# Nanobody substitutions against DNA polymerase III subunit gamma and tau

The target was DNA polymerase III subunit gamma and tau from Burkholderiaceae, possibly a single domain of it.

Target sequence: MPPLFTGEWPALAAQLPARGLAQQLAYQSELIEVAGRTLTVRVPLRQLADAATTDKLRQVLIEHFGGPVDLQVELGAVGTTAAAIAAEQAAQRQRAAEQAIADDPMMRTLIEEFGAQILPGTIRPVQ

Starting nanobody: QVQLVESGGGLVQAGGSLRLSCAASGRISPRGRMGWFRQAPGKEREFVAAIMLSSGVKYYADSVKGRFTISRDNAKNTVYLQMNSLKPEDTAVYYCAARSSSEGTQVDFGEPAYWGQGTQVTVSS

Computed backbone of the complex, before any changes:
Amino acid sequence: MPPLFTGEWPALAAQLPARGLAQQLAYQSELIEVAGRTLTVRVPLRQLADAATTDKLRQVLIEHFGGPVDLQVELGAVGTTAAAIAAEQAAQRQRAAEQAIADDPMMRTLIEEFGAQILPGTIRPVQ
Amino acid sequence: QVQLVESGGGLVQAGGSLRLSCAASGRISPRGRMGWFRQAPGKEREFVAAIMLSSGVKYYADSVKGRFTISRDNAKNTVYLQMNSLKPEDTAVYYCAARSSSEGTQVDFGEPAYWGQGTQVTVSS
Repeated sequence: MPPLFTGEWPALAAQLPARGLAQQLAYQSELIEVAGRTLTVRVPLRQLADAATTDKLRQVLIEHFGGPVDLQVELGAVGTTAAAIAAEQAAQRQRAAEQAIADDPMMRTLIEEFGAQILPGTIRPVQ
Repeated sequence: QVQLVESGGGLVQAGGSLRLSCAASGRISPRGRMGWFRQAPGKEREFVAAIMLSSGVKYYADSVKGRFTISRDNAKNTVYLQMNSLKPEDTAVYYCAARSSSEGTQVDFGEPAYWGQGTQVTVSS
């Protein structure tokens, strides 16, 4: 019986319809092992590894794969997770928005000729 | 080019253990994988275990779950298969296999790009 899942865990975790702590377990975990229909993931936070949270994510995975899934959760340092990827993408979008505003000819005119300032996290001139 | 050299096969009694090694000559892509297949007489070659070289994610066939452990030593460019609680059904030629890329989202363990020559494992009852 081949492994149930052989793709990228961060991508799968981002697609799952999990909510609350089960979503956090999926988002903050790293896949360690797949043996048949058993997935083992690692999380850095003990509160994500409890049985209730594990059972909720396991049920989401059962629905996703259309059959039995066993989910094992261990504690430990993690590498690339869905949460880390989402945070980097959000940071990149923020930097791009800030650069686009800084490069805006109207905004540059306001700054250069009228002394306007851009407050961090805003798009309007400062008083 | 990549060459794969297996070692560690032999004859062992049921319940015993063996450790297979596969040394790779040459570089396999960081997104590549190395693993093991086996073929018993008169049967199709079947997937046993694999490891993703960059992430370390391990994959096992259900038939060896809990008995076999795959591992790697990146410094030696070597992958190991620790086989415990061996059964007569594990008797086969074991092939090291590698794939240098995993384009797309699915890993195809049925058509590796590189194969070793195989090592015989015989488990007596």

The site comprised the target's N-terminal loop residues between Met1 and Glu8, together with the strand and loop residues from Glu30 to Thr38. Numbering is sequential along each chain and follows no antibody scheme. All structures, and all judgments of whether binding rose, fell or held, were computed rather than measured.

## Step 1

Introduced together, Tyr59 to Arg in CDR2 and Phe109 to Ile in CDR3 were a major setback for predicted binding. Tyr59 had rested against target Pro3, Thr6 and Val34, and Phe109 against Thr6. The variant could not be placed reliably, leaving the responsible substitution unclear.

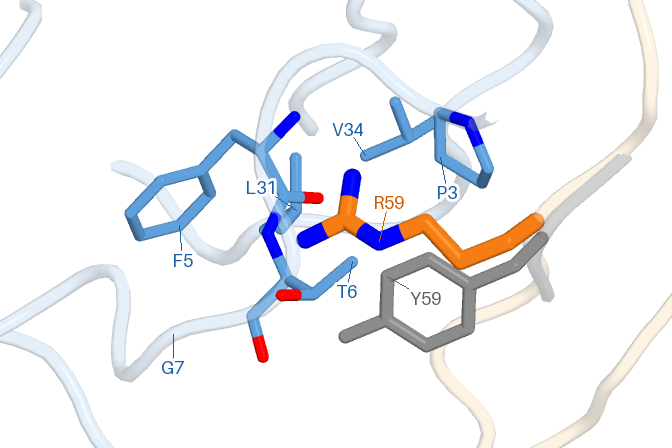
Binder Tyr59 to Arg is overlaid on the earlier pose near target Pro3, Thr6 and Val34, with the old side chain gray, the new orange and target residues blue. Each close-up shows one of several predicted models, with close polar atoms joined by dashes; the text follows the consensus of the predictions, so the two can differ.

## Step 2

Tyr59 to Leu with Val107 to Ile in CDR3 roughly preserved predicted binding. Leucine kept the packing on target Pro3, Thr6 and Val34, suggesting that this patch accepted a nonaromatic hydrophobe. Binder position 107 exchanged packing on Thr6 for a backbone hydrogen bond to it. The starting design was retained.

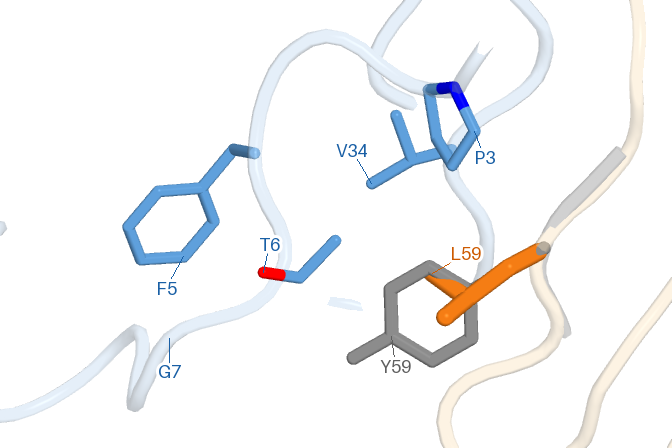
Binder Tyr59 to Leu is shown with target Pro3, Thr6 and Val34.

## Step 3

Val57 to Thr in CDR2 made the nanobody bind better in the prediction. Threonine, similar to valine in shape but bearing a hydroxyl, still packed against target Leu31 and added a hydrogen bond to its backbone, a likely source of the gain. Arg33 in CDR1 also acquired a hydrogen bond to the target Thr6 backbone. This variant became the working design.

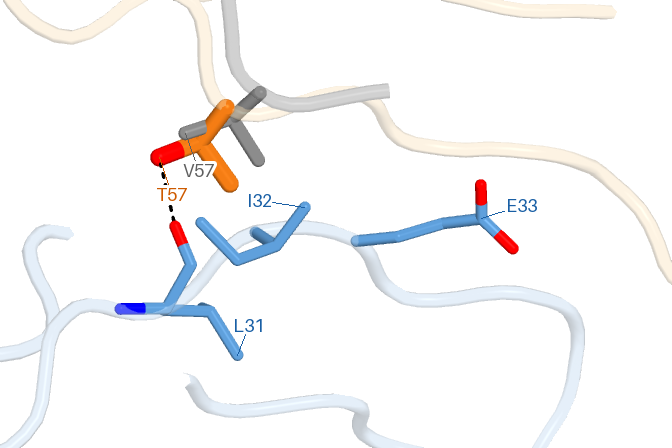
Binder Val57 to Thr is shown with target Leu31, Ile32 and Glu33.

## Step 4

Met52 to Arg in CDR2, combined with Ser102 to Arg in CDR3, was a setback for predicted binding and was dropped. Where methionine had only grazed the target, Arg52 formed a salt bridge with Glu8 and hydrogen bonds to the Thr6 and Gly7 backbone. However, binder position 102 lost its hydrogen bond to Glu8 and found no stable partner. That loss, or repulsion between the new arginines, may have outweighed the gains.

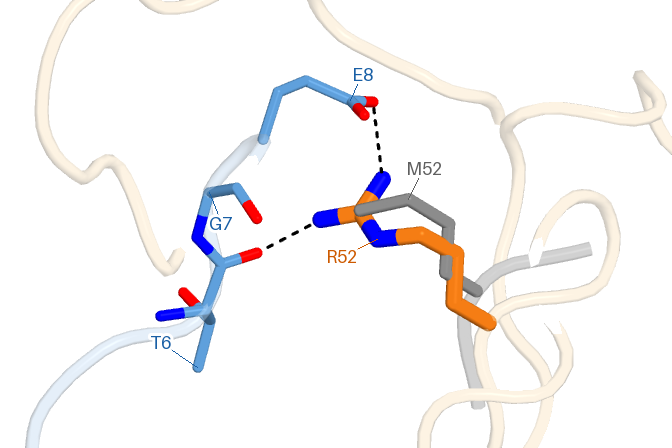
Binder Met52 to Arg is shown with target Thr6, Gly7 and Glu8.

## Step 5

Thr105 to Leu and Gln106 to Phe, both in CDR3, left computed binding about level and were not adopted. Thr105 had packed against target Leu12, and Gln106 had made main-chain hydrogen bonds with Thr6 and Gly7. The replacements merely brushed Thr6, so the original contacts appeared dispensable.

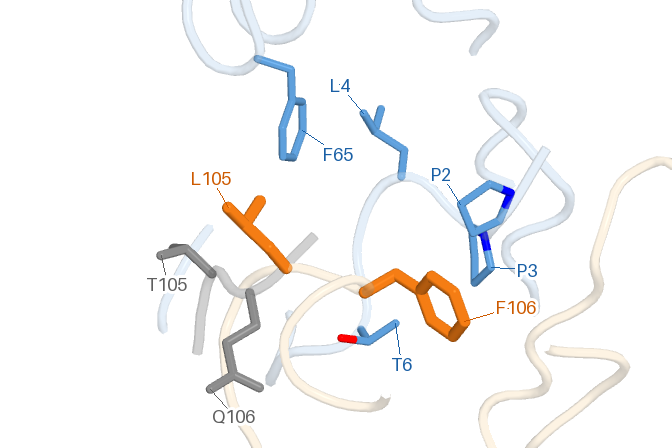
Binder Thr105 to Leu and Gln106 to Phe are shown near target Pro3, Leu4 and Thr6, with the old binder overlaid on the new pose.

## Step 6

Met52 to Arg with Tyr59 to Trp made the nanobody a better predicted binder. Arg52 again paired with the acidic target Glu8, this time with binder Ser102 intact. Trp59 kept the packing on target Pro3, Thr6 and Val34, while tyrosine's packing on Phe5 and hydrogen bond to the Gly7 backbone gave way to a hydrogen bond to the Phe5 backbone. Binder Thr57 also gained contact with target Ile32. Either substitution could have contributed, and both entered the working design.

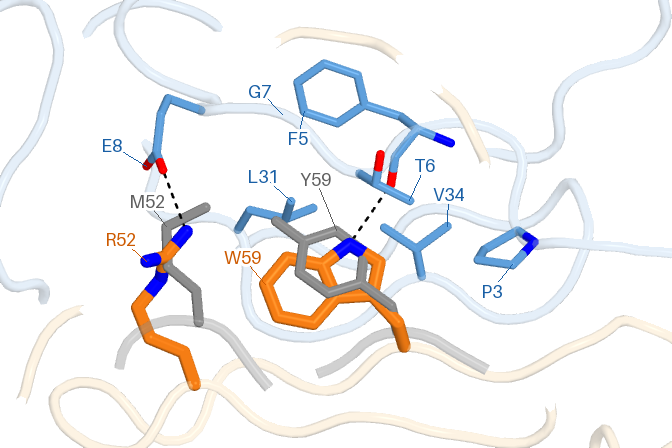
Binder Tyr59 to Trp and Met52 to Arg are shown with target Pro3, Phe5, Thr6, Glu8 and Val34.

## Step 7

Introduced into the working design, Lys58 to Arg in CDR2 and Gln106 to Phe improved predicted binding. Arg58 maintained the main-chain hydrogen bonds with target Ile32 and Val34 and added a salt bridge with Glu33. Binder position 106 had no persistent contact before or after. The salt bridge was therefore the likelier cause, although it was not isolated. Both substitutions were carried forward.

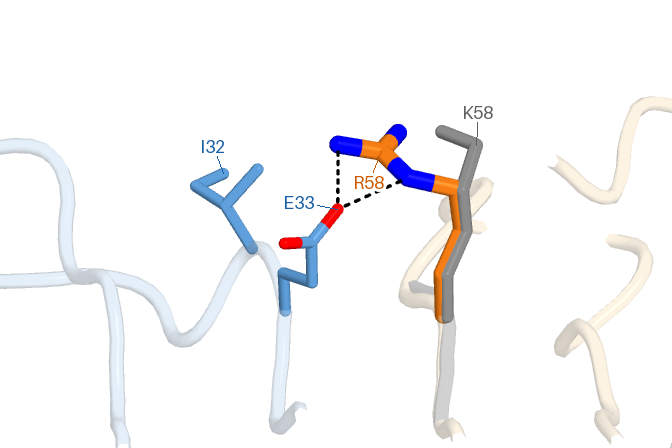
Binder Lys58 to Arg is shown with target Ile32 and Glu33.

## Step 8

The consequence of Arg33 to Ala with Thr57 to Ile was weaker predicted binding. Alanine could not replace arginine's hydrogen bond to the target Thr6 backbone. Isoleucine, lacking a hydroxyl, still touched target Ile32 but lost both the hydrogen bond and the packing at Leu31. Either loss may have mattered, and the pair was discarded.

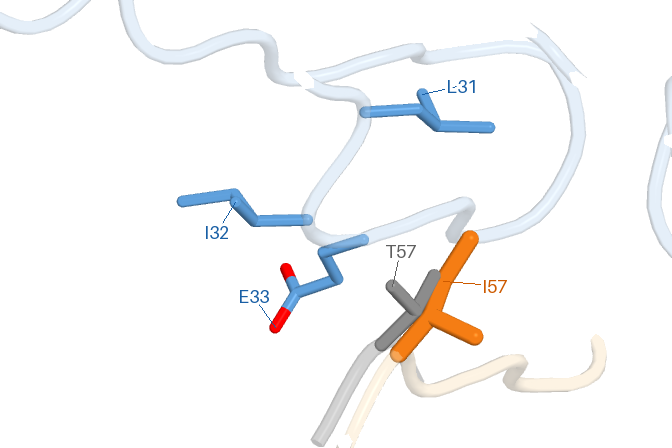
Binder Thr57 to Ile is shown with target Leu31, Ile32 and Glu33.

## Step 9

Arg33 to Phe alone made the nanobody bind worse in the model and was not kept. The hydrogen bond to the target Thr6 backbone disappeared, and the ring made no lasting contact. This position apparently needed a long hydrogen-bond donor more than hydrophobic bulk.

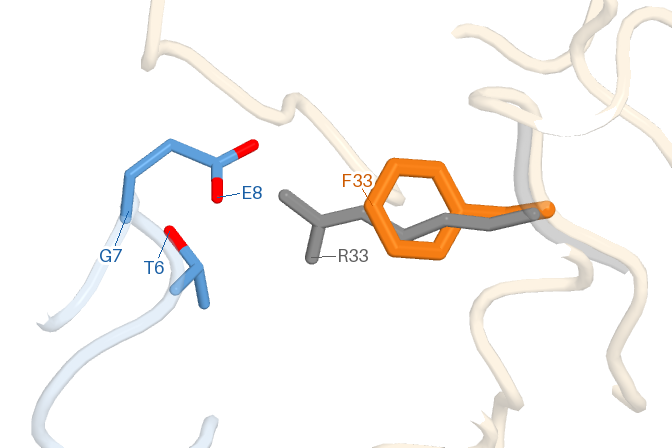
Binder Arg33 to Phe is shown with target Thr6, Gly7 and Glu8.

## Step 10

Together, Arg52 to Tyr and Thr57 to Tyr were a severe setback for computed binding. The nanobody shifted to a different pose, with Tyr52 against target Gly79 and Thr80, and Tyr57 against Ile85. These contacts apparently could not compensate for the Glu8 salt bridge and the Leu31 backbone bond. The working design stood.

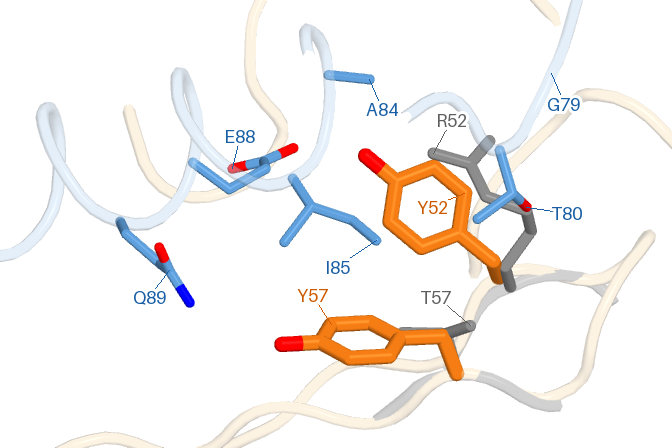
Binder Thr57 to Tyr and Arg52 to Tyr are shown near target Gly79, Thr80 and Ile85, with the old binder overlaid on the new pose.

## Step 11

Ser55 to Leu in CDR2 with Arg58 to Lys weakened predicted binding and was rejected. Binder position 55 stayed peripheral, skimming target Glu30 and now also Thr80. Lys58 kept the main-chain bonds but lost the Glu33 salt bridge. Consistent with step 7, arginine's longer reach seemed to matter beyond charge alone.

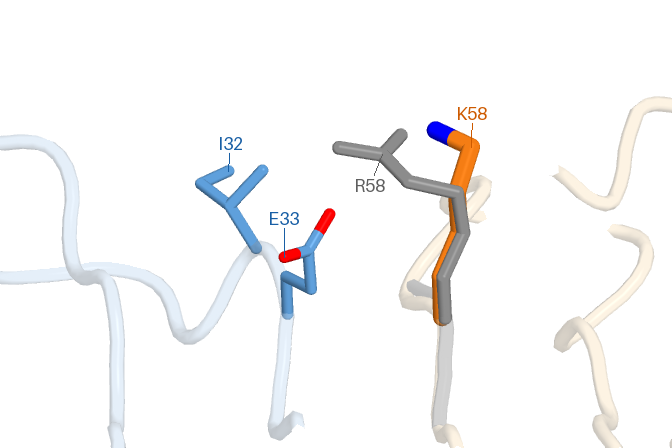
Binder Arg58 to Lys is shown with target Ile32 and Glu33.

## Step 12

Arg58 to Val with Val107 to Asn made the nanobody a far worse predicted binder, and neither was kept. No dependable pose emerged. Valine could not form the salt bridge with target Glu33, and polar asparagine presumably suited Val107's packing site on Pro3 and Thr6 poorly, but the effects were not separable.

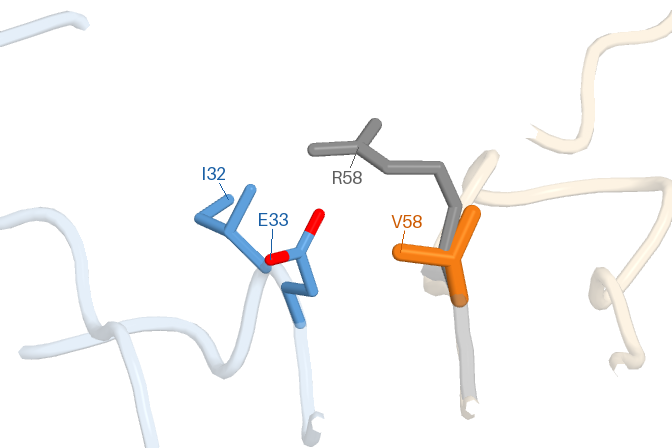
Binder Arg58 to Val is overlaid on the earlier pose near target Ile32 and Glu33.

## Step 13

Introduced as a pair, Arg33 to Ala and Trp59 to Tyr set predicted binding back. Their hydrogen bonds to the target backbone at Thr6 and Phe5, respectively, were lost, as was binder Asp62's packing on target Gly36. A new bond from binder Arg52 to the Thr6 backbone apparently did not compensate, and the working design was unchanged.

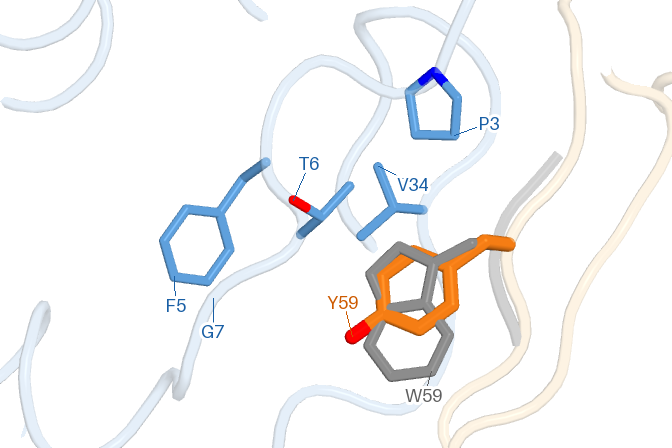
Binder Trp59 to Tyr is shown with target Pro3, Phe5, Thr6 and Val34.

## Step 14

Trp59 to Tyr by itself resulted in weaker predicted binding. Tyrosine covered the same target residues, Pro3, Thr6 and Val34, but missed the hydrogen bond to the Phe5 backbone. New contacts from binder Arg52 and Thr105 to target Thr6, and from Val107 to Pro2, did not offset the change. This isolated a benefit of tryptophan, probably from its indole NH, and Trp59 was retained.

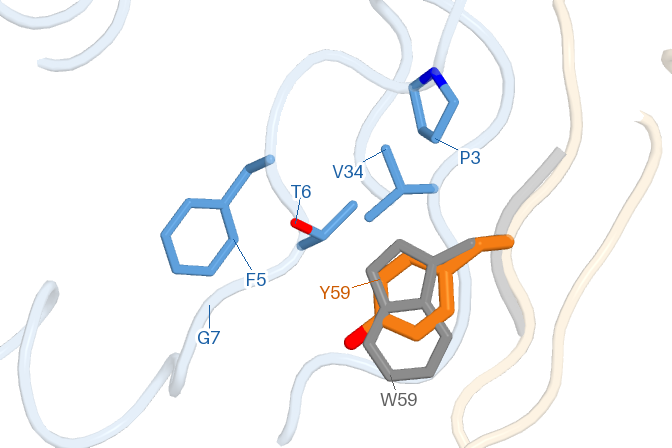
Binder Trp59 to Tyr is shown beside target Phe5, Thr6, Gly7 and Val34.

## Step 15

With Val107 to Ile, the nanobody was predicted to bind about as before. Both side chains packed against target Pro3 and Thr6, so the extra methylene seemed to add little. Valine stayed.

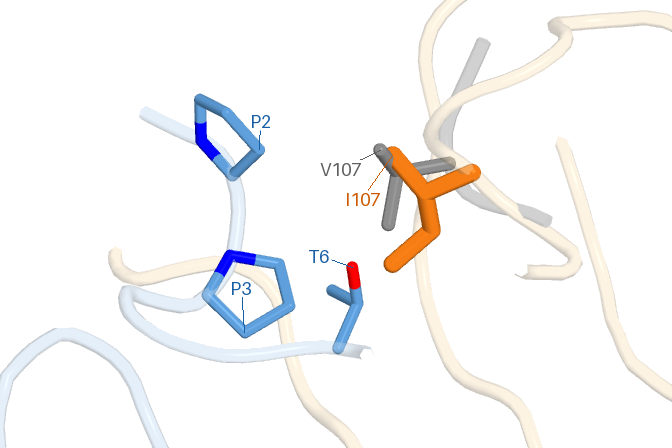
Binder Val107 to Ile is shown with target Pro2, Pro3 and Thr6.

## Step 16

Arg33 to Lys with Arg58 to Asn was a large setback for predicted binding and was abandoned. The model gave no trustworthy placement. The shorter side chains may have failed to reach the target Thr6 backbone and Glu33, respectively, and asparagine also lacked the charge for a salt bridge.

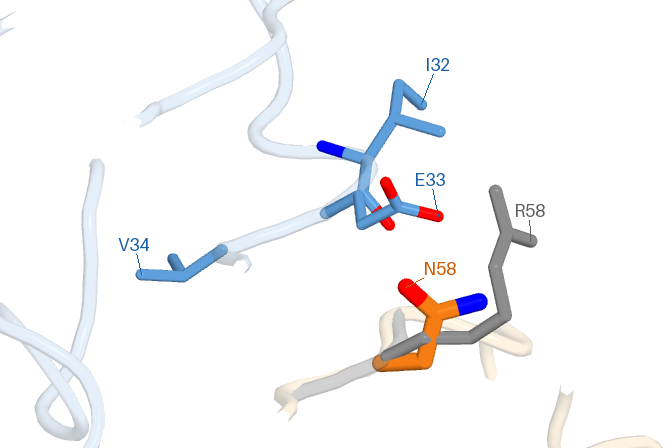
Binder Arg58 to Asn is overlaid on the earlier pose near target Ile32, Glu33 and Val34.

## Step 17

Arg33 to Leu with Thr57 to Tyr sharply weakened computed binding and was set aside. The substitutions removed the side chains that had hydrogen-bonded to the target backbone at Thr6 and Leu31. Because the resulting pose was uncertain, no replacement contacts could be assigned.

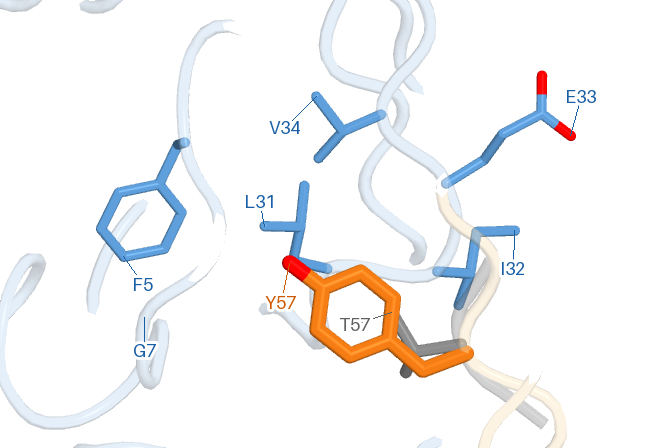
Binder Thr57 to Tyr is shown with target Phe5, Leu31, Ile32 and Val34.

## Step 18

Thr57 to Tyr alone made the nanobody bind far worse in the prediction and was not adopted. Tyrosine packed against target Thr6, Leu31, Ile32 and Val34 and traded the Leu31 backbone bond for one to Phe5. Meanwhile, binder Arg33, Trp59 and Tyr60 lost their hydrogen bonds to the target backbone at Thr6, Phe5 and Gly36, respectively. The bulky ring probably displaced its neighbors, which may also have contributed in steps 10 and 17.

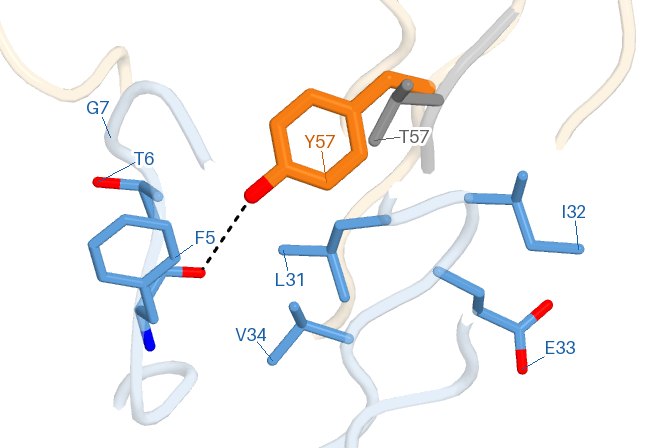
Binder Thr57 to Tyr is shown with target Phe5, Thr6, Leu31, Ile32 and Val34.

## Final design and target preferences

The best design was that of step 7, carrying Met52 to Arg, Val57 to Thr, Lys58 to Arg, Tyr59 to Trp and Gln106 to Phe. Its interface was modelled confidently, and its predicted binding was far better than the starting nanobody's.

Final sequence: QVQLVESGGGLVQAGGSLRLSCAASGRISPRGRMGWFRQAPGKEREFVAAIRLSSGTRWYADSVKGRFTISRDNAKNTVYLQMNSLKPEDTAVYYCAARSSSEGTFVDFGEPAYWGQGTQVTVSS

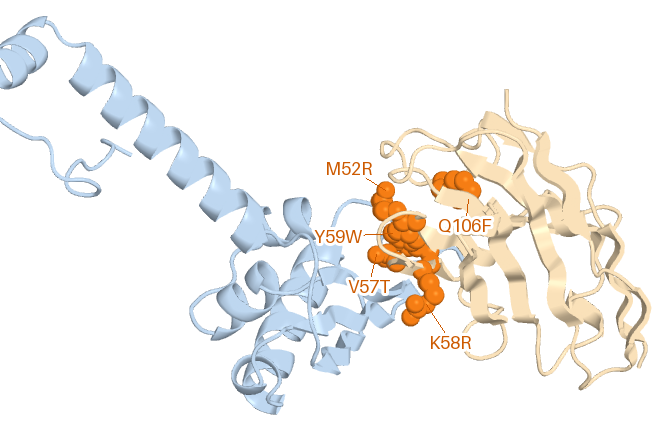
The whole final complex is shown with the target pale blue, the binder pale orange and side chains differing from the start as orange spheres.

The predictions favored a binder that paired its main chain with the target strand, through position 58 at Ile32 and Val34 and through Tyr60 at Val34 and Gly36. Binder framework residues Phe47, Asp62 and Lys65 added contacts with target Pro3, Met1 and Thr38, respectively, although the framework was never varied.

Among binder side chains, the predictions favored hydrogen-bond donors that fitted the exposed target backbone: Arg33 for Thr6, compact Thr57 for Leu31, and Trp59 for Phe5, with its ring also covering Pro3, Thr6 and Val34. Arginines at 52 and 58 complemented target Glu8 and Glu33, though each was tested only alongside other substitutions. Valine or isoleucine sufficed at 107, and Phe106 had no demonstrated role.

The predictions disfavored a bulky ring at 57, Phe at 33 and a return to Tyr at 59. Paired substitutions also argued, less directly, against Arg at 102 and against shortening the arginines at 33 and 58. Broader packing was not favored when it came at the expense of hydrogen bonds to the target backbone.